Side-chain changes in an antibody Fv modelled against a protein adenylyltransferase

The starting design is an antibody Fv that sits across a mostly helical face of its target, a protein adenylyltransferase. All structures and binding outcomes here are computed predictions, not measurements.

Target sequence: MSYNPDLEIYRKKLRKMLPQLEDRYNVKYIGLFGSYVRGEQTTESDLDILVEFSKTPTLFQFINLENYLSDTLGIKVDLVMKDSLKPNIGKYILNEVRAV

Starting design: VH: QVQLVQSGAEVKKPGASVKVSCKASGYTDEIHFENWMRQAPGQGLEWMGWIYELFGVVTYADKFQGRVTFTLDTSISTAYMELSRLRSDDTAVYYCARKAYGPDEEKEYWGQGTLVTVSS VL: DVVMTQSPLSLPVTLGQPASISCRSSQSNYRSNKLSDLHWYLQKPGQSPQLLIYLTFNLSSGVPDRFSGSGSGTDFTLKISRVEAEDVGVYYCMQKYHRLRTFGQGTKLEIK

Predicted structure:
Amino acid sequence: MSYNPDLEIYRKKLRKMLPQLEDRYNVKYIGLFGSYVRGEQTTESDLDILVEFSKTPTLFQFINLENYLSDTLGIKVDLVMKDSLKPNIGKYILNEVRAV
Amino acid sequence: QVQLVQSGAEVKKPGASVKVSCKASGYTDEIHFENWMRQAPGQGLEWMGWIYELFGVVTYADKFQGRVTFTLDTSISTAYMELSRLRSDDTAVYYCARKAYGPDEEKEYWGQGTLVTVSS
Amino acid sequence: DVVMTQSPLSLPVTLGQPASISCRSSQSNYRSNKLSDLHWYLQKPGQSPQLLIYLTFNLSSGVPDRFSGSGSGTDFTLKISRVEAEDVGVYYCMQKYHRLRTFGQGTKLEIK
């Protein structure tokens, strides 16, 4: 897998955010997938983030977290719960996901 | 309870620059985003952009790209908006607003506004 | 660019009667999670704007429950079940789309 400098910028920022994500948002796991991981991103690509929670969030909490990540990272974030993955799509995501 | 206090009104000539300050007071342990808006006399609100305190990341609305700069001085809890190459149609009240995220609530605090008049 | 269109632009209302303000976006901000990042603000005469409703439905702290928000996709509505004198001012919708925020042109509510 070749080095993707755009991916690494976001990965480093997410690492710095981990204490807040765990403490305030109950995030247990966070990983990156999609076009940024495959090196296929464009200027209009979303940043796809896979997340697990230690405590299931409400819909409002989930949207607020997604907005927080988008604003903080300066890119549109598509936040996906691991528990919400459908079997067909989930296989592809889990095969490519890179933990933060 | 956060209060945002903006710098006073300014009168500028076309071609000049203006720098509006926005000082936050009151305690908060939340992560903040400083938004800037303006409102021309008798007109609606217009979003200019924002700056994220933690990483210093900025977003400028396309209309202002290249003319506006947002900065922060976290040691005095003050945000700044500088708009250059002023035109008469930049006459407006300029607002700062602080948006803070929490898991159960979005909080938003607005400054009192700063009138900037651009006239020859 | 996103354009937010409010209707009506001027809304005279009799005290105690309901009021309804529409906001239409030129682009859907519909998400897979079915919430829209659409907010409502009130600017009372001589004051700074204040957040009224966030994420389409949620009342900001201190906002009376006679205010409600609804909508999805491109069409959103603010309702006041019974207008009171303190409701006078200009109402703005604002949509977050990607990193950008866009205000509607405003609706002036006044007592007739």
């Amino acid at each position: 897998m070749s080095y993707n400098p755009d991916l690494e910028i976001y990965r480093k920022k997410l690492r710095k955010m981990l204490p807040q994500l765990e403490d305030r948002y109950n995030v247990k796991y966070i990983g990156l997938f999609g076009s940024y991981v495959r090196g296929e991103q464009t200027t209009e690509s979303d940043l796809d983030i896979l997340v697990e929670f230690s405590k299931t969030p409400t819909l409002f909490q989930f949207i607020n977290l997604e907005n927080y990540l988008s604003d903080t990272l300066g890119i549109k974030v598509d936040l996906v719960m691991k528990d919400s993955l459908k079997p067909n799509i989930g296989k592809y995501i889990l095969n490519e996901v890179r933990a933060v | 309870q956060v209060q945002l206090v903006q710098s006073g009104a300014e009168v500028k000539k076309p071609g000049a620059s203006v720098k509006v300050s926005c000082k936050a007071s009151g305690y908060t342990d939340e992560i903040h985003f400083e938004n800037w808006m303006r409102q021309a006399p008798g007109q609606g609100l217009e979003w200019m952009g924002w700056i994220y305190e933690l990483f210093g990341v900025v977003t400028y609305a396309d209309k202002f790209q290249g003319r506006v700069t947002f900065t922060l001085d976290t040691s005095i809890s003050t945000a700044y908006m500088e708009l250059s190459r002023l035109r008469s149609d930049d006459t407006a009240v300029y607002y700062c607003a602080r948006k803070a995220y929490g898991p159960d609530e979005e909080k938003e605090y607005w400054g009192q506004g700063t009138l900037v008049t651009v006239s020859s | 660019d996103v354009v937010m269109t409010q209707s009506p632009l001027s809304l005279p209302v009799t005290l105690g009667q309901p009021a309804s303000i529409s906001c239409r976006s030129s682009q859907s901000n519909y998400r897979s999670n079915k919430l829209s990042d659409l907010h409502w603000y009130l600017q009372k005469p001589g004051q700074s704007p204040q957040l009224l409703i966030y994420l389409t439905f949620n009342l900001s702290s201190g906002v009376p429950d006679r205010f409600s928000g609804s909508g999805s996709g491109t069409d959103f509505t603010l309702k006041i079940s019974r207008v009171e004198a303190e409701d006078v001012g200009v109402y703005y919708c604002m949509q977050k789309y990607h990193r950008l925020r866009t205000f509607g042109q405003g609706t002036k509510l006044e007592i007739k």

Binder residues carry H: (heavy) or L: (light), and target residues have no prefix. Numbering is sequential along each chain rather than by an antibody scheme. H:Y101 lies against N67, Y68 and D71, the first two heavy-chain loops reach Q20, K13 and T72, and the light chain covers L59, F60 and I63. The parent is the best design so far.

1. H:V57→L/H:E105→F replaces a valine that grazes K13 and a glutamate that grazes F60 and N64. With these changes in place, the target is predicted to be engaged about as well as by the parent, which is kept. H:F105 rests on N64, but L:R31 loses its bonds to E66 and N67, so gains and losses may cancel.

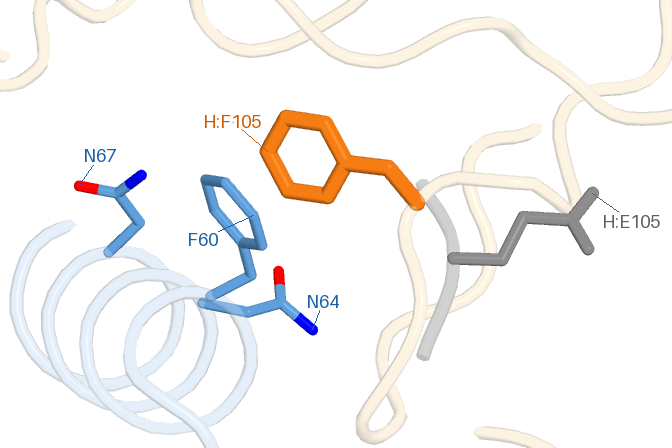
H:E105→F beside F60, N64 and N67, with the old side chain gray, the new one orange and target residues blue. These views use one predicted model apiece and draw its polar contacts as dashes; a bond that most other predictions lack is treated as absent in the text.

2. H:E30→L/L:L35→F alters a glutamate just within reach of R24 and a leucine on L59 and I63. Swapped into the parent, the pair leaves predicted binding essentially unaltered and is not retained. L:F35 adds F60 while L:L55 loses I63, suggesting that hydrophobic contact is merely redistributed.

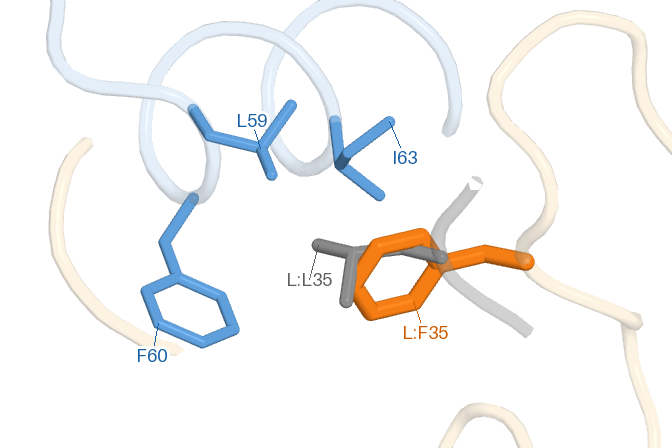
L:L35→F with L59, F60 and I63.

3. In H:E53→S/H:G102→K/L:N33→K, the glutamate has no lasting contact, the glycine backbone hydrogen-bonds to N64, and the asparagine touches I63. Computed scoring places the design about level with the parent, which stays. Its pose is uncertain, so the tie is doubtful and has no structural explanation.

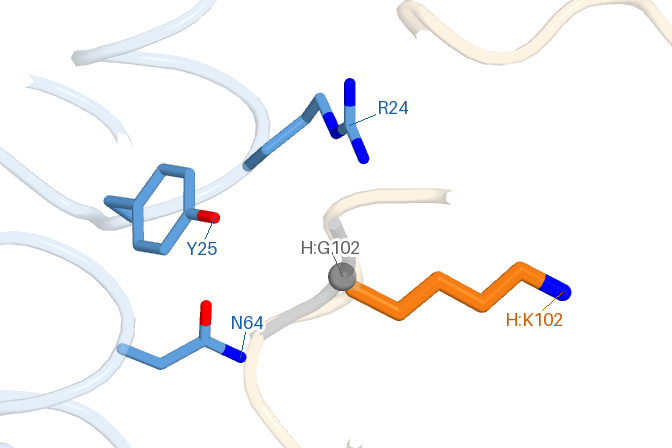
H:G102→K with R24, Y25 and N64.

4. H:F55→S/H:Y101→W/L:N33→F replaces a phenylalanine on K13 and T72, the tyrosine that hydrogen-bonds to D71, and the asparagine on I63. With these in place, modelled engagement is worse than the parent's. No reliable pose emerges, so loss of the tyrosine hydroxyl or the phenylalanine's packing is only a possible cause.

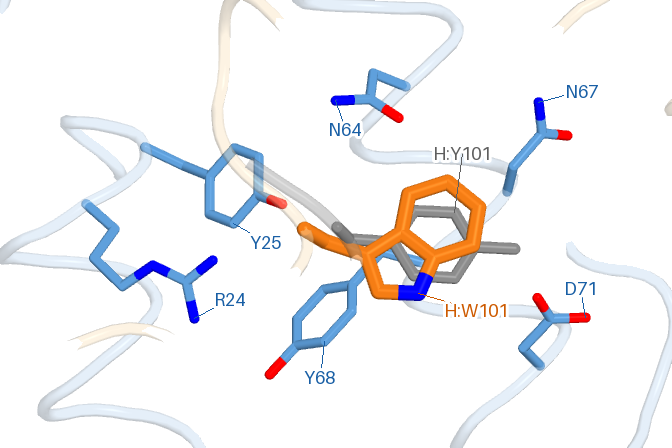
H:Y101→W with N67, Y68 and D71.

5. L:L35→V/L:D37→E shortens the leucine on L59 and I63 and lengthens an aspartate hydrogen-bonded to N67. The swap makes little difference to predicted binding and is set aside. L:V35 keeps I63 and L:E37 still bonds to N67, probably preserving what matters at both sites.

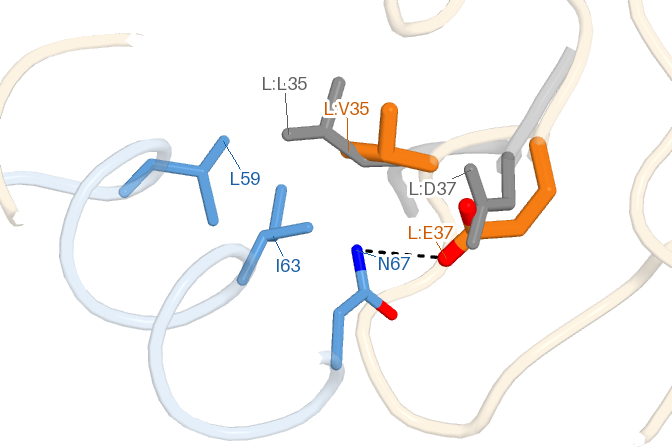
L:L35→V/L:D37→E with L59, I63 and N67.

6. H:F55→L/L:K96→L changes the ring on K13 and T72 and a lysine salt-bridged to D71. The prediction puts this design level with the parent, which is retained. H:L55 meets K16, M17 and T72, while L:L96 has no stable partner. The lost bridge may be dispensable because L:R101 also pairs with D71.

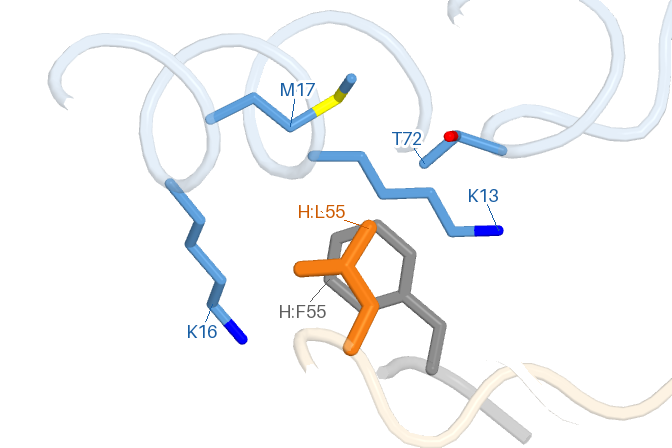
H:F55→L with K13, K16, M17 and T72.

7. H:F55→W/L:R31→T enlarges the same ring and removes an arginine bonded to E66 and N67. With both in place, the target is expected to be held about as well as by the parent, and neither is kept. H:W55 adds K16, M17 and a hydrogen bond to the T72 backbone, perhaps offsetting the bonds that L:T31 cannot make.

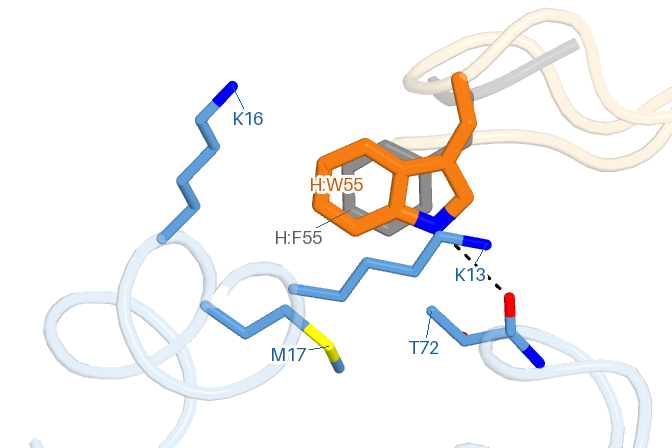
H:F55→W with K13, K16, M17 and T72.

8. H:I31→D/H:F55→L replaces an isoleucine on Q20 and Y68 and the phenylalanine on K13 and T72. Introduced into the parent, the pair greatly boosts predicted binding, and both changes carry forward. H:D31 retains the packing and adds a salt bridge to R24 and a hydrogen bond to Y68, while H:L55 lies along K13, K16 and M17. A carboxylate plausibly suits the arginine and tyrosine hydroxyl better than a hydrocarbon does. The leucine also appears in the neutral design 6, but with another partner, so neither change is isolated.

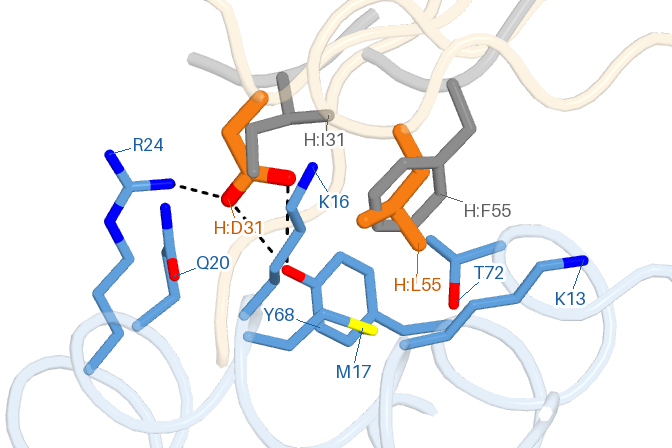
H:I31→D/H:F55→L with K13, K16, M17, Q20, R24 and Y68.

9. H:P103→F/H:E105→L exchanges a proline on Y25 and the glutamate skirting F60 and N64. Computed scoring places the design below the parent. H:F103 extends to P57 and Q61, but H:Y101 loses packing against N67 and D71, and the H:G102 backbone switches from N64 to Y25. The loop seems to shift at the expense of its central contacts.

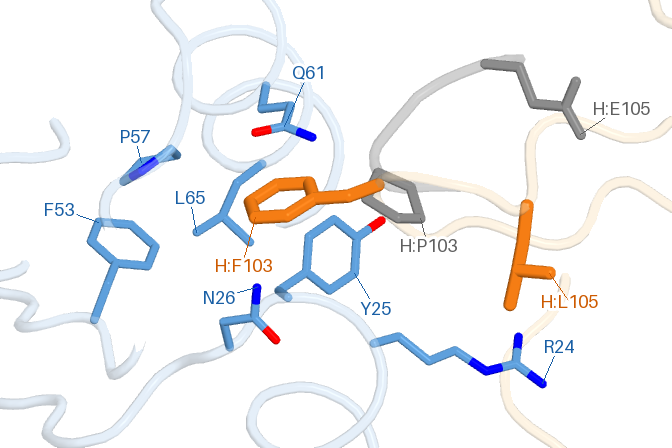
H:P103→F/H:E105→L with R24, Y25, P57 and Q61.

10. H:D29→A/H:W50→Y/H:P103→Y changes an aspartate salt-bridged to R24 in this parent, a tryptophan on D71, and the proline on Y25. With these in place, the target is predicted to be engaged less well. H:Y50 hydrogen-bonds to the D71 backbone and H:Y103 to N26 and Q61, but those additions may not repay the lost bridge or the proline's rigidity.

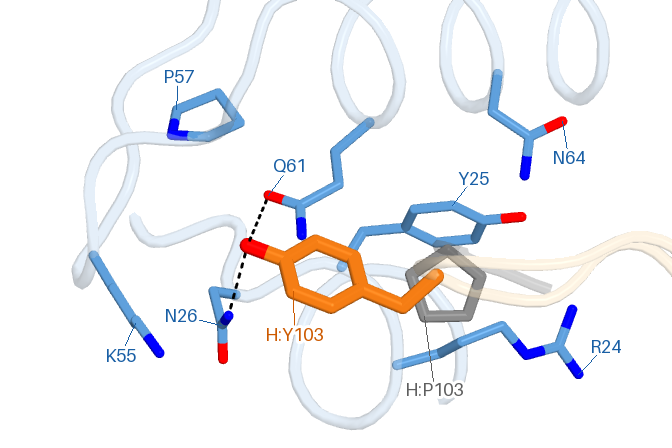
H:P103→Y with Y25, N26 and Q61.

11. H:P103→G/L:Y30→L/L:R31→K replaces that proline, a tyrosine with no persistent contact, and the arginine on E66 and N67. Swapped into the parent, the set impairs modelled binding. L:K31 keeps both bonds, but H:G103 only brushes the target, and the hydrogen bonds from H:G102 to N64 and L:D37 to N67 disappear. A looser heavy-chain loop could be responsible.

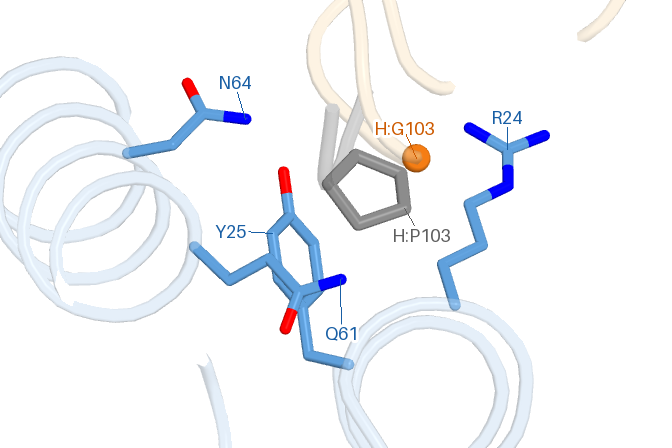
H:P103→G with R24, Y25, Q61 and N64.

12. H:F33→Y/L:L35→D alters a ring on D71 and T72 and the leucine now on F60 and I63. The computed ranking is about level with the parent, which remains. L:D35 leaves the hydrophobic patch and H:Y33 keeps only T72. New hydrogen bonds from the third heavy-chain loop to Y25, N64 and N67 may compensate.

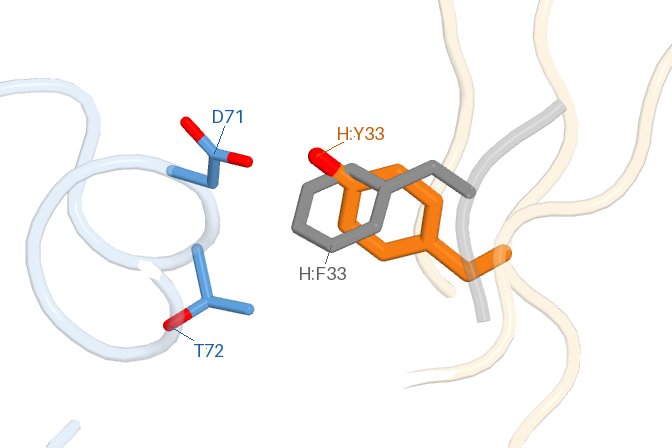
H:F33→Y with D71 and T72.

13. L:L35→I/L:R99→L replaces the leucine on F60 and I63 and an arginine that now scarcely reaches G74. With this pair in place, predicted engagement is better, and the design becomes the parent. L:I35 spans L59, F60 and I63, and L:L99 settles against S70, G74 and I75. Improved nonpolar packing at either site, or both, is the likely reason.

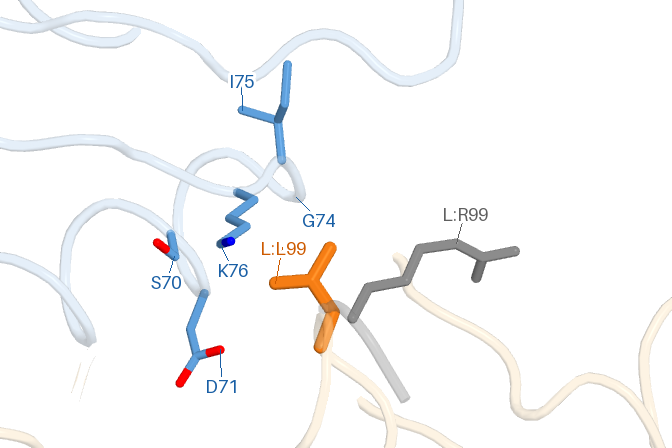
L:R99→L with S70, G74 and I75.

14. H:V57→T/L:K96→A/L:H98→G changes a valine on K13 and T72, the lysine paired with D71, and a histidine on K76. Brought into the parent, the set boosts predicted binding, and all three are carried forward. H:T57 hydrogen-bonds to the T72 backbone, while the shortened light-chain residues make little or no contact. A hydroxyl on a valine-sized side chain may help, as may reduced crowding near D71, but their shares are unknown.

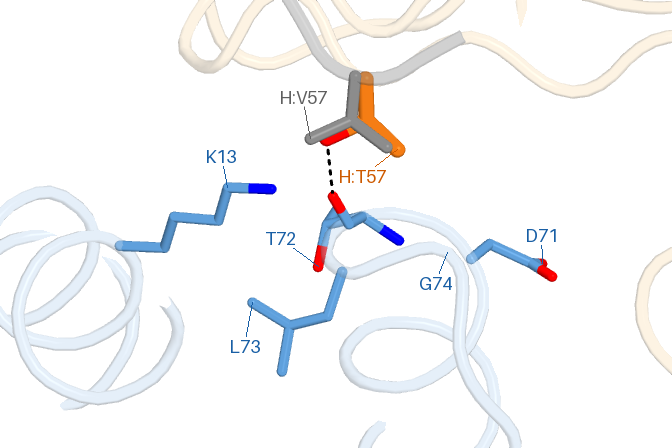
H:V57→T with K13, T72 and L73.

15. H:W50→L/H:Y101→D/L:L55→I replaces the tryptophan on D71, the tyrosine on N67, Y68 and D71, and a leucine on F60 and I63. Computed scoring places the design far below the parent. L:I55 keeps its contacts, but H:L50 hardly reaches D71 and H:D101 makes only a backbone hydrogen bond to R24. Stripping aromatic cover from D71 while bringing a like charge nearby is probably costly.

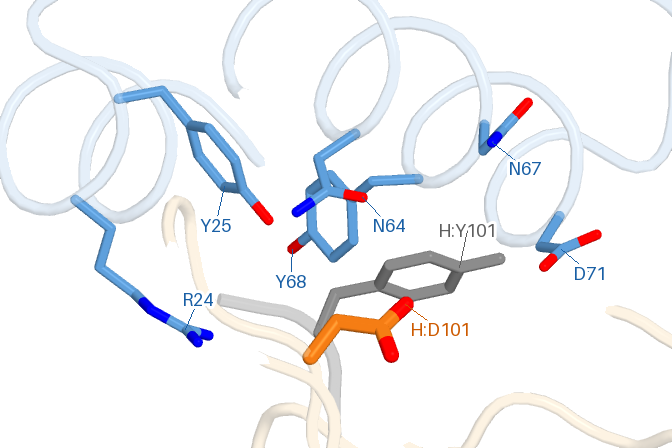
H:Y101→D with R24, N67, Y68 and D71.

16. H:G102→L/L:L99→Y enlarges the glycine bonded to N64 and the leucine on S70, G74 and I75. With both in place, modelled engagement is worse than the parent's. H:L102 keeps the backbone bond without adding packing, L:Y99 misses S70, and H:T57 loses its packing against T72. The extra bulk may fit poorly at one or both sites.

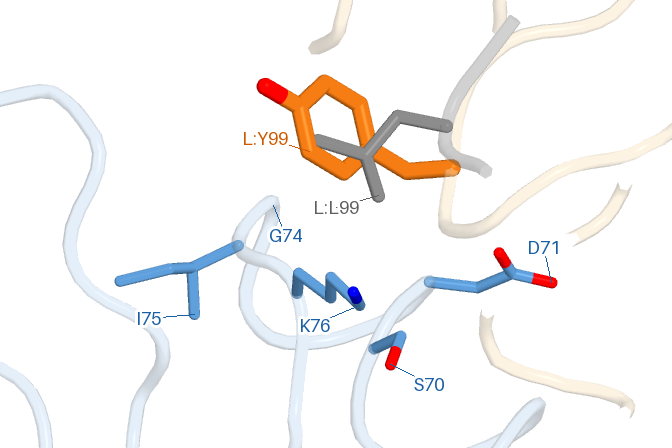
L:L99→Y with S70, G74 and I75.

17. H:D29→E/L:D37→L changes an aspartate with no stable contact in this parent and another that hydrogen-bonds to N67. The swap impairs predicted binding. H:E29 gains a salt bridge to R24, but L:L37 only skims N67 and L:L99 loses S70. Depriving the N67 amide of a polar partner may outweigh the new bridge.

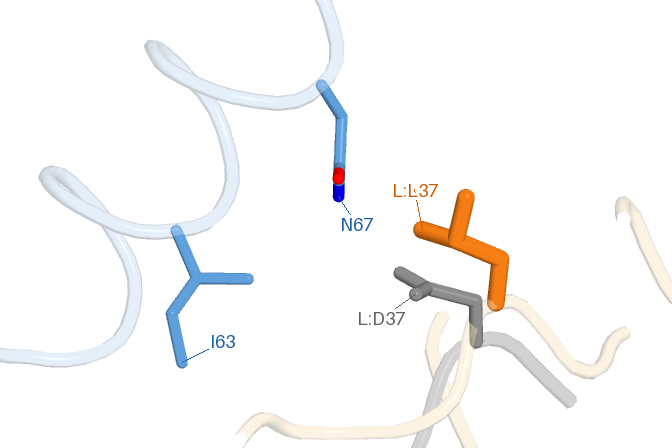
L:D37→L with I63 and N67.

18. H:L55→N/L:R31→F/L:L99→K replaces the leucine on K13, K16 and M17, the arginine on I63, E66 and N67, and the leucine on S70, G74 and I75. The prediction puts this design far below the parent. Its pose cannot be trusted, so it is conjecture that two polar replacements for leucine and the loss of the arginine's bonds explain the drop.

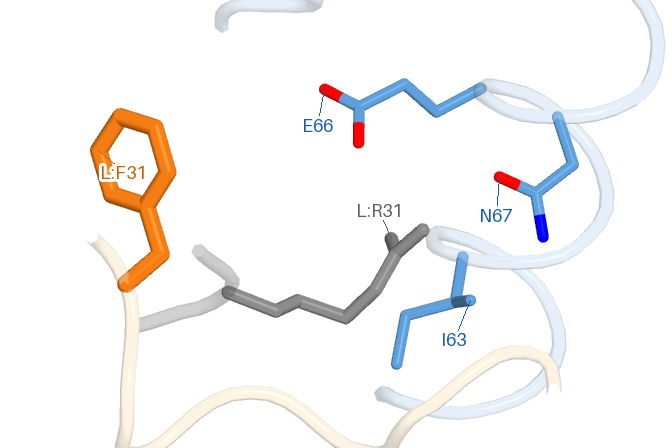
L:R31→F laid onto the parent's pose, with I63, E66 and N67.

Design 14 is the best overall, with a confidently modelled interface and far better predicted binding than the start. It carries H:I31→D/H:F55→L/H:V57→T/L:L35→I/L:K96→A/L:H98→G/L:R99→L.

Final design: VH: QVQLVQSGAEVKKPGASVKVSCKASGYTDEDHFENWMRQAPGQGLEWMGWIYELLGTVTYADKFQGRVTFTLDTSISTAYMELSRLRSDDTAVYYCARKAYGPDEEKEYWGQGTLVTVSS VL: DVVMTQSPLSLPVTLGQPASISCRSSQSNYRSNKISDLHWYLQKPGQSPQLLIYLTFNLSSGVPDRFSGSGSGTDFTLKISRVEAEDVGVYYCMQAYGLLRTFGQGTKLEIK

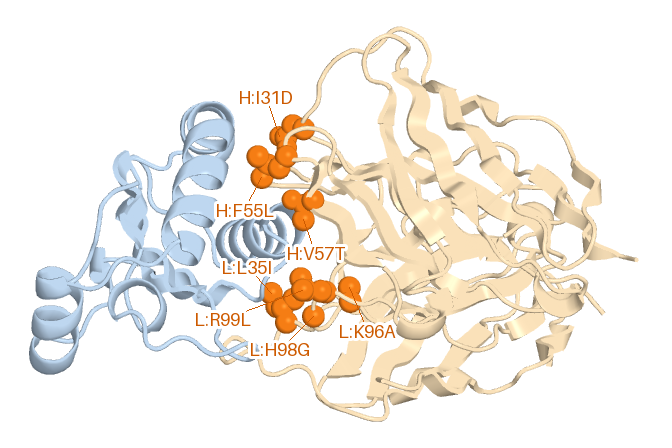
The final complex, with the target pale blue, the binder pale orange and side chains that differ from the start as orange spheres.

Because every change is made alongside others, the preferences at single positions are inferences. The predictions favor an aromatic center around D71, formed by H:Y101, H:W50 and H:F33, with L:R101 supplying the countercharge. Around it they favor matched polar groups: an aspartate at H:31 for R24 and Y68, a small hydroxyl at H:57 for the T72 backbone, and a carboxylate at L:37 for N67. Aliphatic side chains suit the edges, with leucine at H:55 on K13, K16 and M17 and at L:99 on S70, G74 and I75. L:I35, L:Y54 and L:L55 cover L59, F60 and I63, although L:35 tolerates varied chemistry. L:R31 pairs with E66, while the contacts of L:K96 and L:H98 appear expendable.

The predictions also favor keeping H:G102 and H:P103, which seem to hold their loop against N64 and Y25. They disfavor designs that replace H:Y101 or H:P103, make L:37 nonpolar, put a small polar residue at H:55, or exchange the leucine at L:99 for tyrosine or lysine. New peripheral contacts bring no predicted gain when the central ones are lost in making them.